# Nanobody substitutions against a bacterial double zinc ribbon protein

The starting design is a 119-residue nanobody (VHH) that sits across helices and loops of its target, a bacterial double zinc ribbon domain-containing protein.

Target sequence: MRLNSEGIRRDELAFTLRNRYKVQSARRIDACLLCRRPHVNEAALCDVCYSTLEGEELELATCWLRGTAP

Starting design: EVQLVESGGGVVQPGRSLRLSCAASGFNLRFNRMSWVRQAPGKGLEWIGDINLDGITNYNPSLKSLVTISRDDSTNTLYLQMNSLRAEDTAIYYCAKSTFLGGIRFYLWGKGTLVTVSS

Co-folded model of the target and the binder:
């Protein structure tokens, strides 16, 4: 069961994507930053959540996928 | 449901080339760094290389001249081209979704495809 059913809020995503510890921790447990579902990419986002990104959020997440994130 | 299925293995003569395939379902290969790894009989896992969103590849330095990783986004399929095969390349080959740069940790992989290099 989910003892923590919440991911981070969407308005926290850009800040979180700059936090190496938080992204790497979510990757280690394979839990999407936003929805907590498994099968995350290098930005710790599942395909569905990654596909909703625009602007700064997309740029930051894509840096993780390219290996150029902080 | 998420799945990786490797294929294309078999018996091949030394010096020949072989292309392996990895069909992915349930997730998009392009958004996920994908690796090829292999395991020779009685040995540990050996990382071969990986490919990122832009198609940029990184390879194990000892294998770099012999292998090429590619991806077809339209069919969600990953490939490993191997050239100048030698007996030491006999192994089970796996495609895998990796999680740590610099180390081999896999959340998802298939059962592998066996390549036997033999006269």
């Amino acid at each position: 069961m989910r003892l923590n059913s919440e991911g981070i809020r969407r308005d926290e995503l850009a800040f979180t994507l700059r936090n190496r510890y938080k992204v790497q921790s979510a990757r280690r447990i394979d839990a999407c930053l936003l929805c907590r579902r498994p099968h995350v990419n290098e930005a710790a986002l599942c395909d569905v959540c990654y596909s909703t990104l625009e602007g700064e959020e997309l740029e930051l997440a894509t840096c993780w996928l390219r290996g150029t994130a902080p | 449901e998420v799945q990786l299925v490797e294929s294309g293995g078999g018996v091949v003569q030394p010096g020949r080339s072989l292309r392996l395939s990895c069909a992915a379902s349930g997730f998009n290969l392009r958004f996920n760094r994908m690796s090829w790894v292999r395991q020779a009989p009685g040995k540990g896992l050996e990382w071969i290389g990986d490919i990122n969103l832009d198609g940029i590849t990184n390879y194990n330095p000892s294998l770099k001249s012999l292998v090429t990783i590619s991806r077809d986004d339209s069919t969600n399929t990953l490939y490993l081209q191997m050239n100048s095969l030698r007996a030491e390349d006999t192994a089970i080959y796996y495609c895998a979704k990796s999680t740590f740069l610099g180390g081999i940790r896999f959340y998802l992989w298939g059962k592998g495809t066996l390549v036997t290099v033999s006269s």

Numbering runs sequentially along each chain, without an antibody scheme. All structures and outcomes here are computed predictions, and none is confirmed by experiment.

The binder's CDR1 meets target N41, E42, D47 and Y50, while CDR2 lies against the helix carrying T62, L65 and R66. CDR3 reaches target R27, D30 and V40, and framework residue V2 rests on target H39. Each candidate is compared with the baseline, the best design so far.

## T99D

Binder T99, in CDR3, makes a backbone hydrogen bond to target R27. With aspartate here, predicted binding is far stronger, and this candidate becomes the baseline. D99 forms a salt bridge with R27, and binder L101 gains contact with target Q24. The new charge pair probably outweighs any repulsion from nearby target E42.

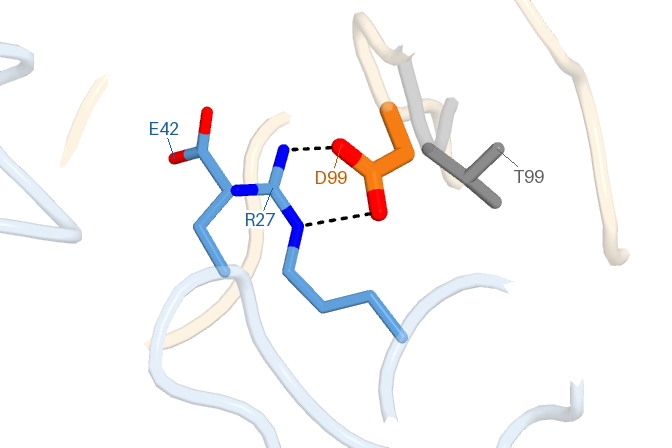
T99D, with the old side chain in gray, the new one in orange, and target R27 and E42 in blue. Dashes in these pictures mark polar contacts in a single prediction; the text follows the consensus of the predictions, so the two can differ.

## N52T

Binder N52, in CDR2, only grazes target L65 and R66. Threonine is predicted to be very damaging, so the baseline keeps asparagine. The candidate cannot be placed reliably on the target, and the faint contacts of N52 do not explain so large an effect.

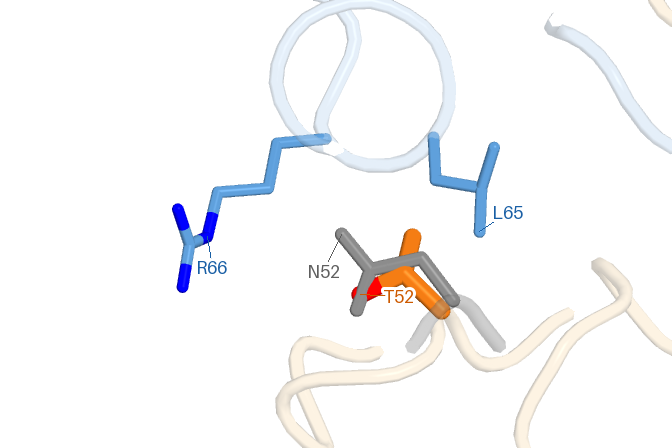
N52T beside target L65 and R66.

## L29V

This substitution shortens binder L29, a CDR1 residue with no consistent target contact. It is predicted to be tolerated, with essentially no change, and is not carried forward. V29 also stays off the target, which may be why either hydrophobic side chain serves.

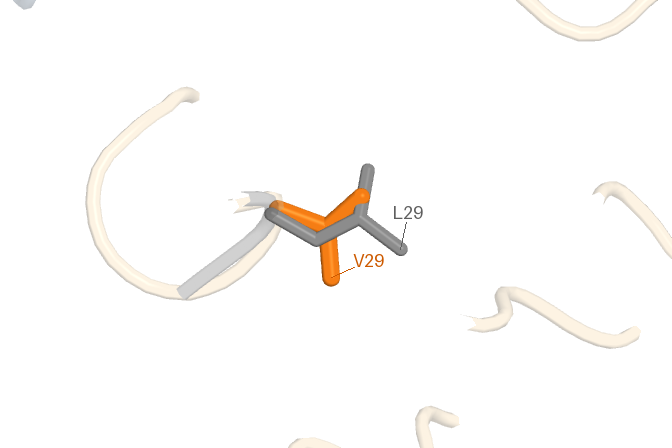
L29V, with no target residue near enough to be drawn.

## D99P

Proline replaces binder D99, which pairs with target R27 and lies near target E42. The candidate is predicted to bind far worse, and D99 stays. P99 rests against R27 and makes a backbone hydrogen bond to it, but the salt bridge is gone, and binder L101 loses its contacts with target Q24, R27 and R28. The missing charge probably matters, and the rigid ring may also reshape CDR3.

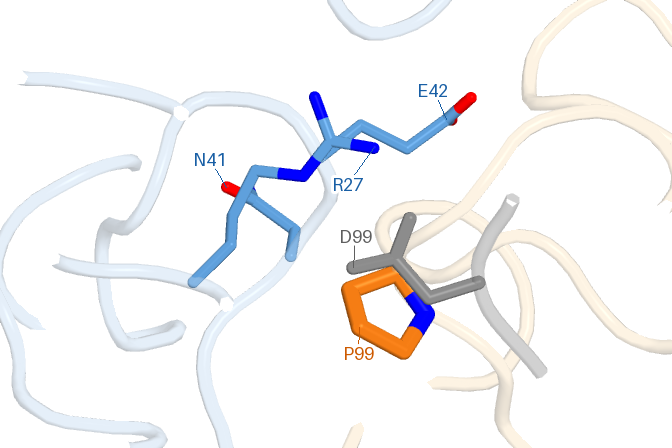
D99P with target R27, N41 and E42.

## F31R

Binder F31, in CDR1, lies against target Y50. The arginine variant is expected to be a much weaker binder and is set aside. No dependable binding arrangement emerges. A flexible, charged side chain is plausibly a poor replacement for a nonpolar ring next to the tyrosine.

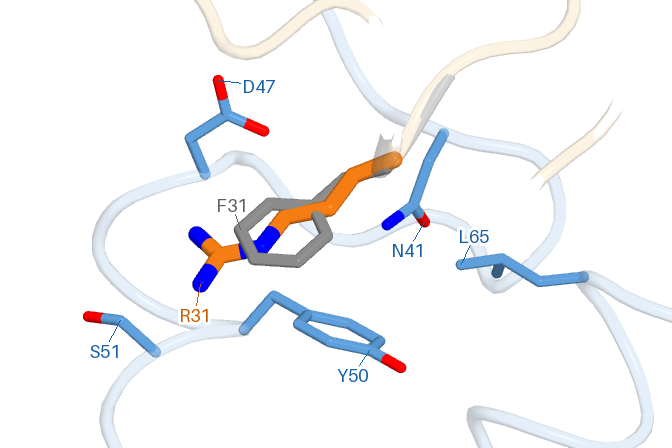
F31R among target N41, D47, Y50, S51 and L65.

## L101R

In the baseline, binder L101 of CDR3 nestles against Q24, R27 and R28 on a target helix. Predicted binding is weaker with arginine, so leucine is retained. R101 ends up near the like charge of target R20. Binder N32 gains contact with target N41, and binder D99 a backbone hydrogen bond to target R27, but these apparently cannot offset the repulsion and the lost leucine packing.

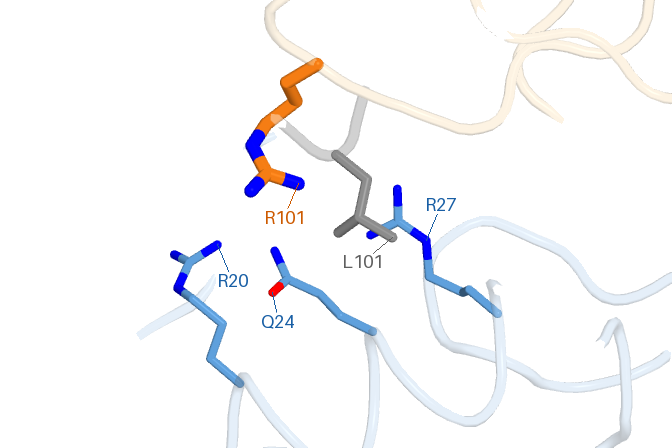
L101R with target R20, Q24 and R27, the old binder laid onto the new pose.

## N52Y

This candidate puts a large aromatic ring in place of binder N52, at the fringe of target L65 and R66. It is predicted to bind far worse, leaving the baseline unchanged. Its placement is too uncertain to read contacts from. Bulk alone is an unlikely explanation, since the small threonine fares similarly.

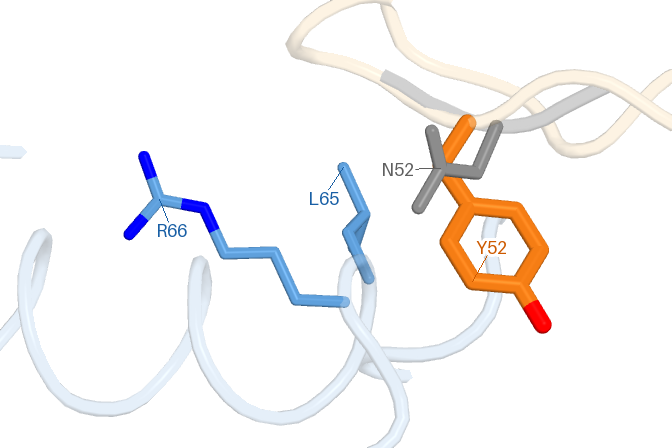
N52Y next to target L65 and R66.

## L101G

Glycine removes the side chain that binder L101 lays against target Q24, R27 and R28. The substitution is predicted to be damaging and is not kept. G101 makes only glancing contact with R27. Together with L101R, this suggests that the site favors a nonpolar side chain able to cover the hydrocarbon stretches of these polar target residues.

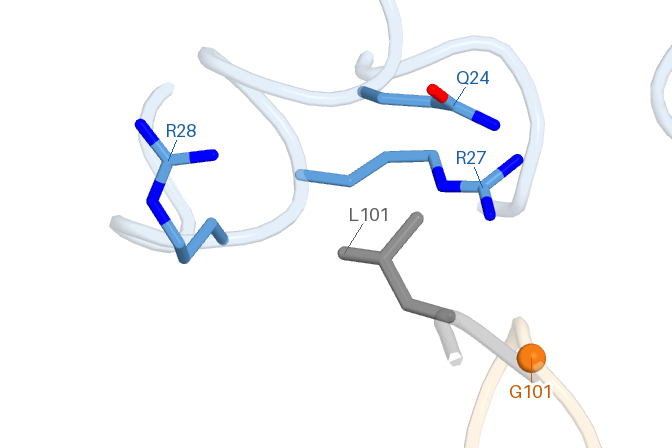
L101G facing target Q24, R27 and R28.

## F27D

Binder F27, in CDR1, has only marginal contact with target D47. With aspartate, predicted binding is much weaker, and the baseline stands. D27 finds no stable partner on the target, and the nanobody shifts. Binder V2 leaves target H39, while binder N28 and K97 lose their hydrogen bonds to target D47 and V40, respectively. The phenylalanine may therefore support the shape of CDR1 and help position other contacts.

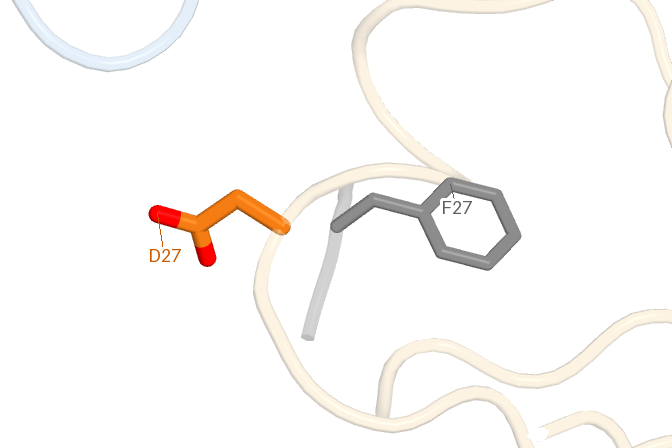
F27D, with the old binder laid onto the new pose and no target residue close enough to be drawn.

## F31M

Methionine replaces the ring of binder F31 that meets target Y50. This candidate is expected to be a weaker binder, so F31 remains. M31 still touches Y50, also contacts target D47, and makes a backbone hydrogen bond to target N41. The loss is smaller than with arginine, suggesting that nonpolar character does part of the job and that a flat ring fits better.

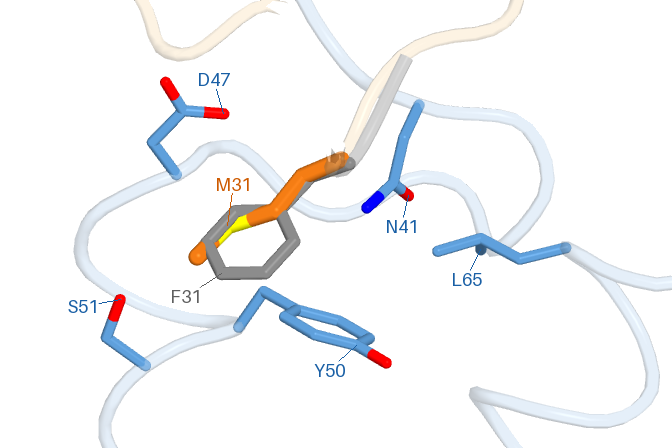
F31M among target N41, D47, Y50, S51 and L65.

## N52D

Aspartate keeps the shape of binder N52 and adds a negative charge where it skims target L65 and R66. The substitution is predicted to be highly damaging and is dropped. Despite the nearby arginine, the modelled complex has no reliable arrangement. With threonine, tyrosine and aspartate all disfavored, the neutral amide may be needed to organize CDR2, though the target contacts do not show this.

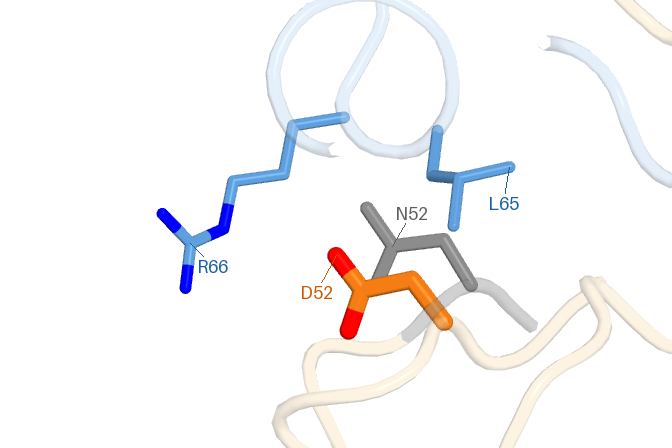
N52D alongside target L65 and R66.

## R33Y

Binder R33, in CDR1, lies along target E42 and forms a salt bridge with it. The tyrosine variant is predicted to bind much worse, and arginine stays. Where this candidate sits is uncertain. Loss of the charge pair is the likely cause, although tyrosine also changes the shape of the side chain.

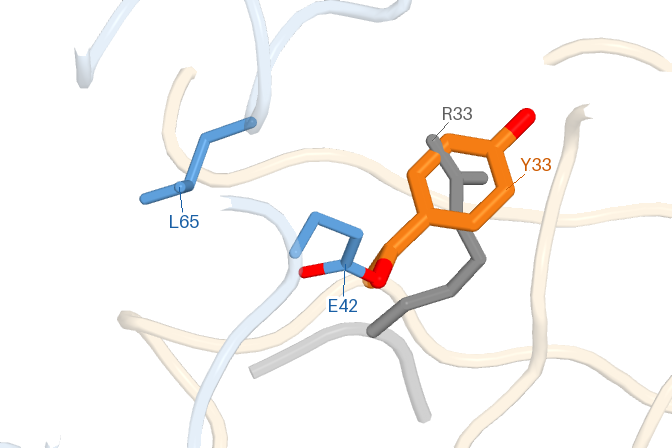
R33Y with target E42 and L65.

## D99N

Asparagine is a neutral counterpart of binder D99, the salt bridge partner of target R27. Predicted binding is weaker, so the baseline keeps D99. N99 touches target V40 and no longer pairs with R27. Because the two side chains are so alike in size, the comparison points to charge as an important part of what aspartate offers.

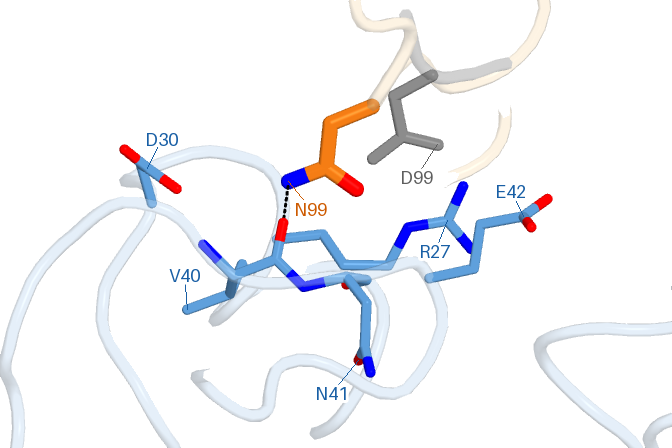
D99N with target R27, D30, V40, N41 and E42.

## N28H

Binder N28, in CDR1, makes a backbone hydrogen bond to target D47. Histidine is predicted to be advantageous and joins T99D in the baseline. H28 keeps the backbone bond, while its side chain also hydrogen bonds to D47 and lies against it. Binder F27 settles onto D47 too, and binder F31 gains a backbone hydrogen bond to target N41. This closer fit seems to outweigh the hydrogen bond to D47 that binder N32 gives up.

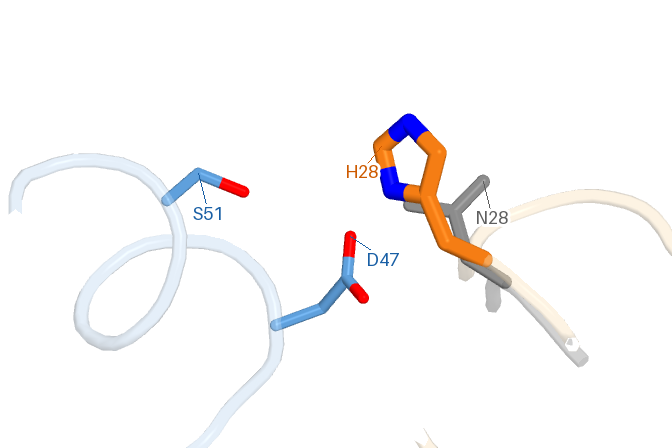
N28H beside target D47 and S51.

## Y107T

In the baseline, binder Y107 of CDR3 leans on target D30 and hydrogen bonds to the backbone of target R27. The threonine variant is expected to be a stronger binder and becomes the baseline. T107 keeps the D30 contact, and binder R105 now bonds to the R27 backbone. The smaller side chain may give R105 room to approach.

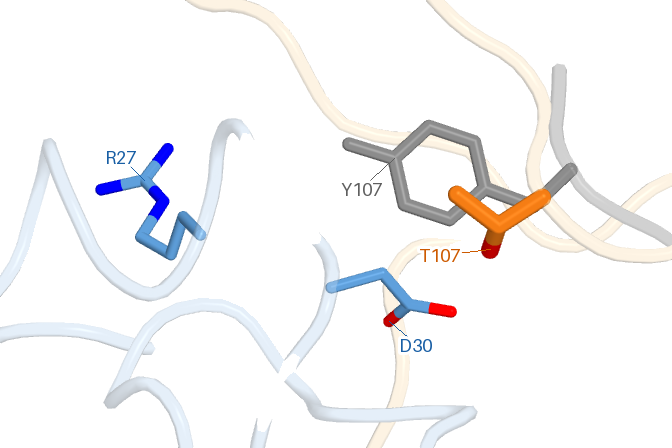
Y107T with target R27 and D30.

## D99G

Glycine removes the side chain through which binder D99 pairs with target R27. The candidate is predicted to bind far worse and is not adopted. G99 scarcely reaches R27, and binder F100 takes the place of L101 against target Q24, R27 and R28. As with proline, the likely cause is the lost salt bridge combined with a rearranged CDR3.

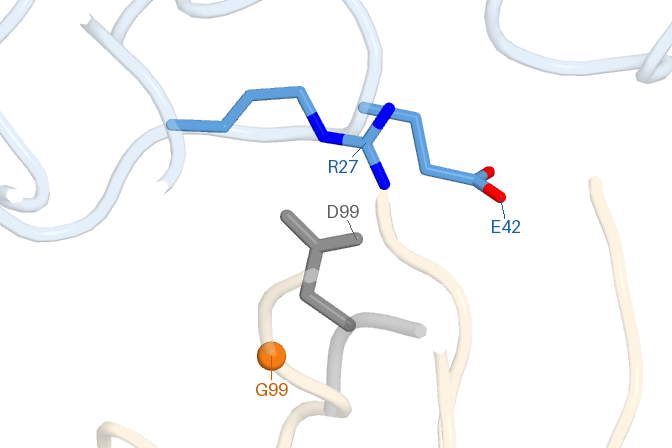
D99G near target R27 and E42.

## N28H+T99D+Y107T

The best design of the series carries N28H+T99D+Y107T. It is predicted to bind far better than the starting design, and its interface is modelled with confidence.

Final design: EVQLVESGGGVVQPGRSLRLSCAASGFHLRFNRMSWVRQAPGKGLEWIGDINLDGITNYNPSLKSLVTISRDDSTNTLYLQMNSLRAEDTAIYYCAKSDFLGGIRFTLWGKGTLVTVSS

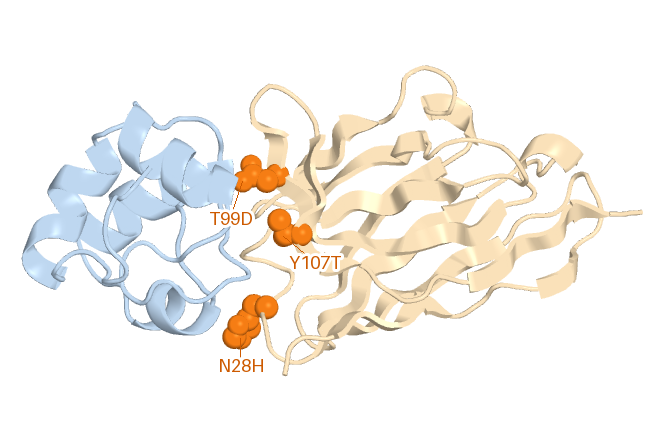
The whole final complex, with the target in pale blue, the binder in pale orange, and the side chains of N28H+T99D+Y107T as orange spheres.

## What the predictions favor against this target

The predictions favor complementary charges: aspartate at binder position 99 for target R27, and arginine at position 33 for target E42. Binder D54 also pairs with target R66, but no candidate tests it, nor the contacts of binder V2, L53 and K97.

Around these pairs, the preferred binder side chains are an aromatic ring at 31 against target Y50, leucine at 101 against target Q24, R27 and R28, and histidine at 28 to hydrogen bond with target D47. At 107, beside target D30, compact threonine is favored over tyrosine, while 29 accepts leucine or valine.

The predictions argue against removing the charge at binder 99, especially with glycine or proline, and against putting arginine at 31 or 101. They also favor keeping binder F27 and N52. Both have little target contact when tested, yet every replacement tried is predicted to be very damaging, so sparse contact does not mean that a position is free to change.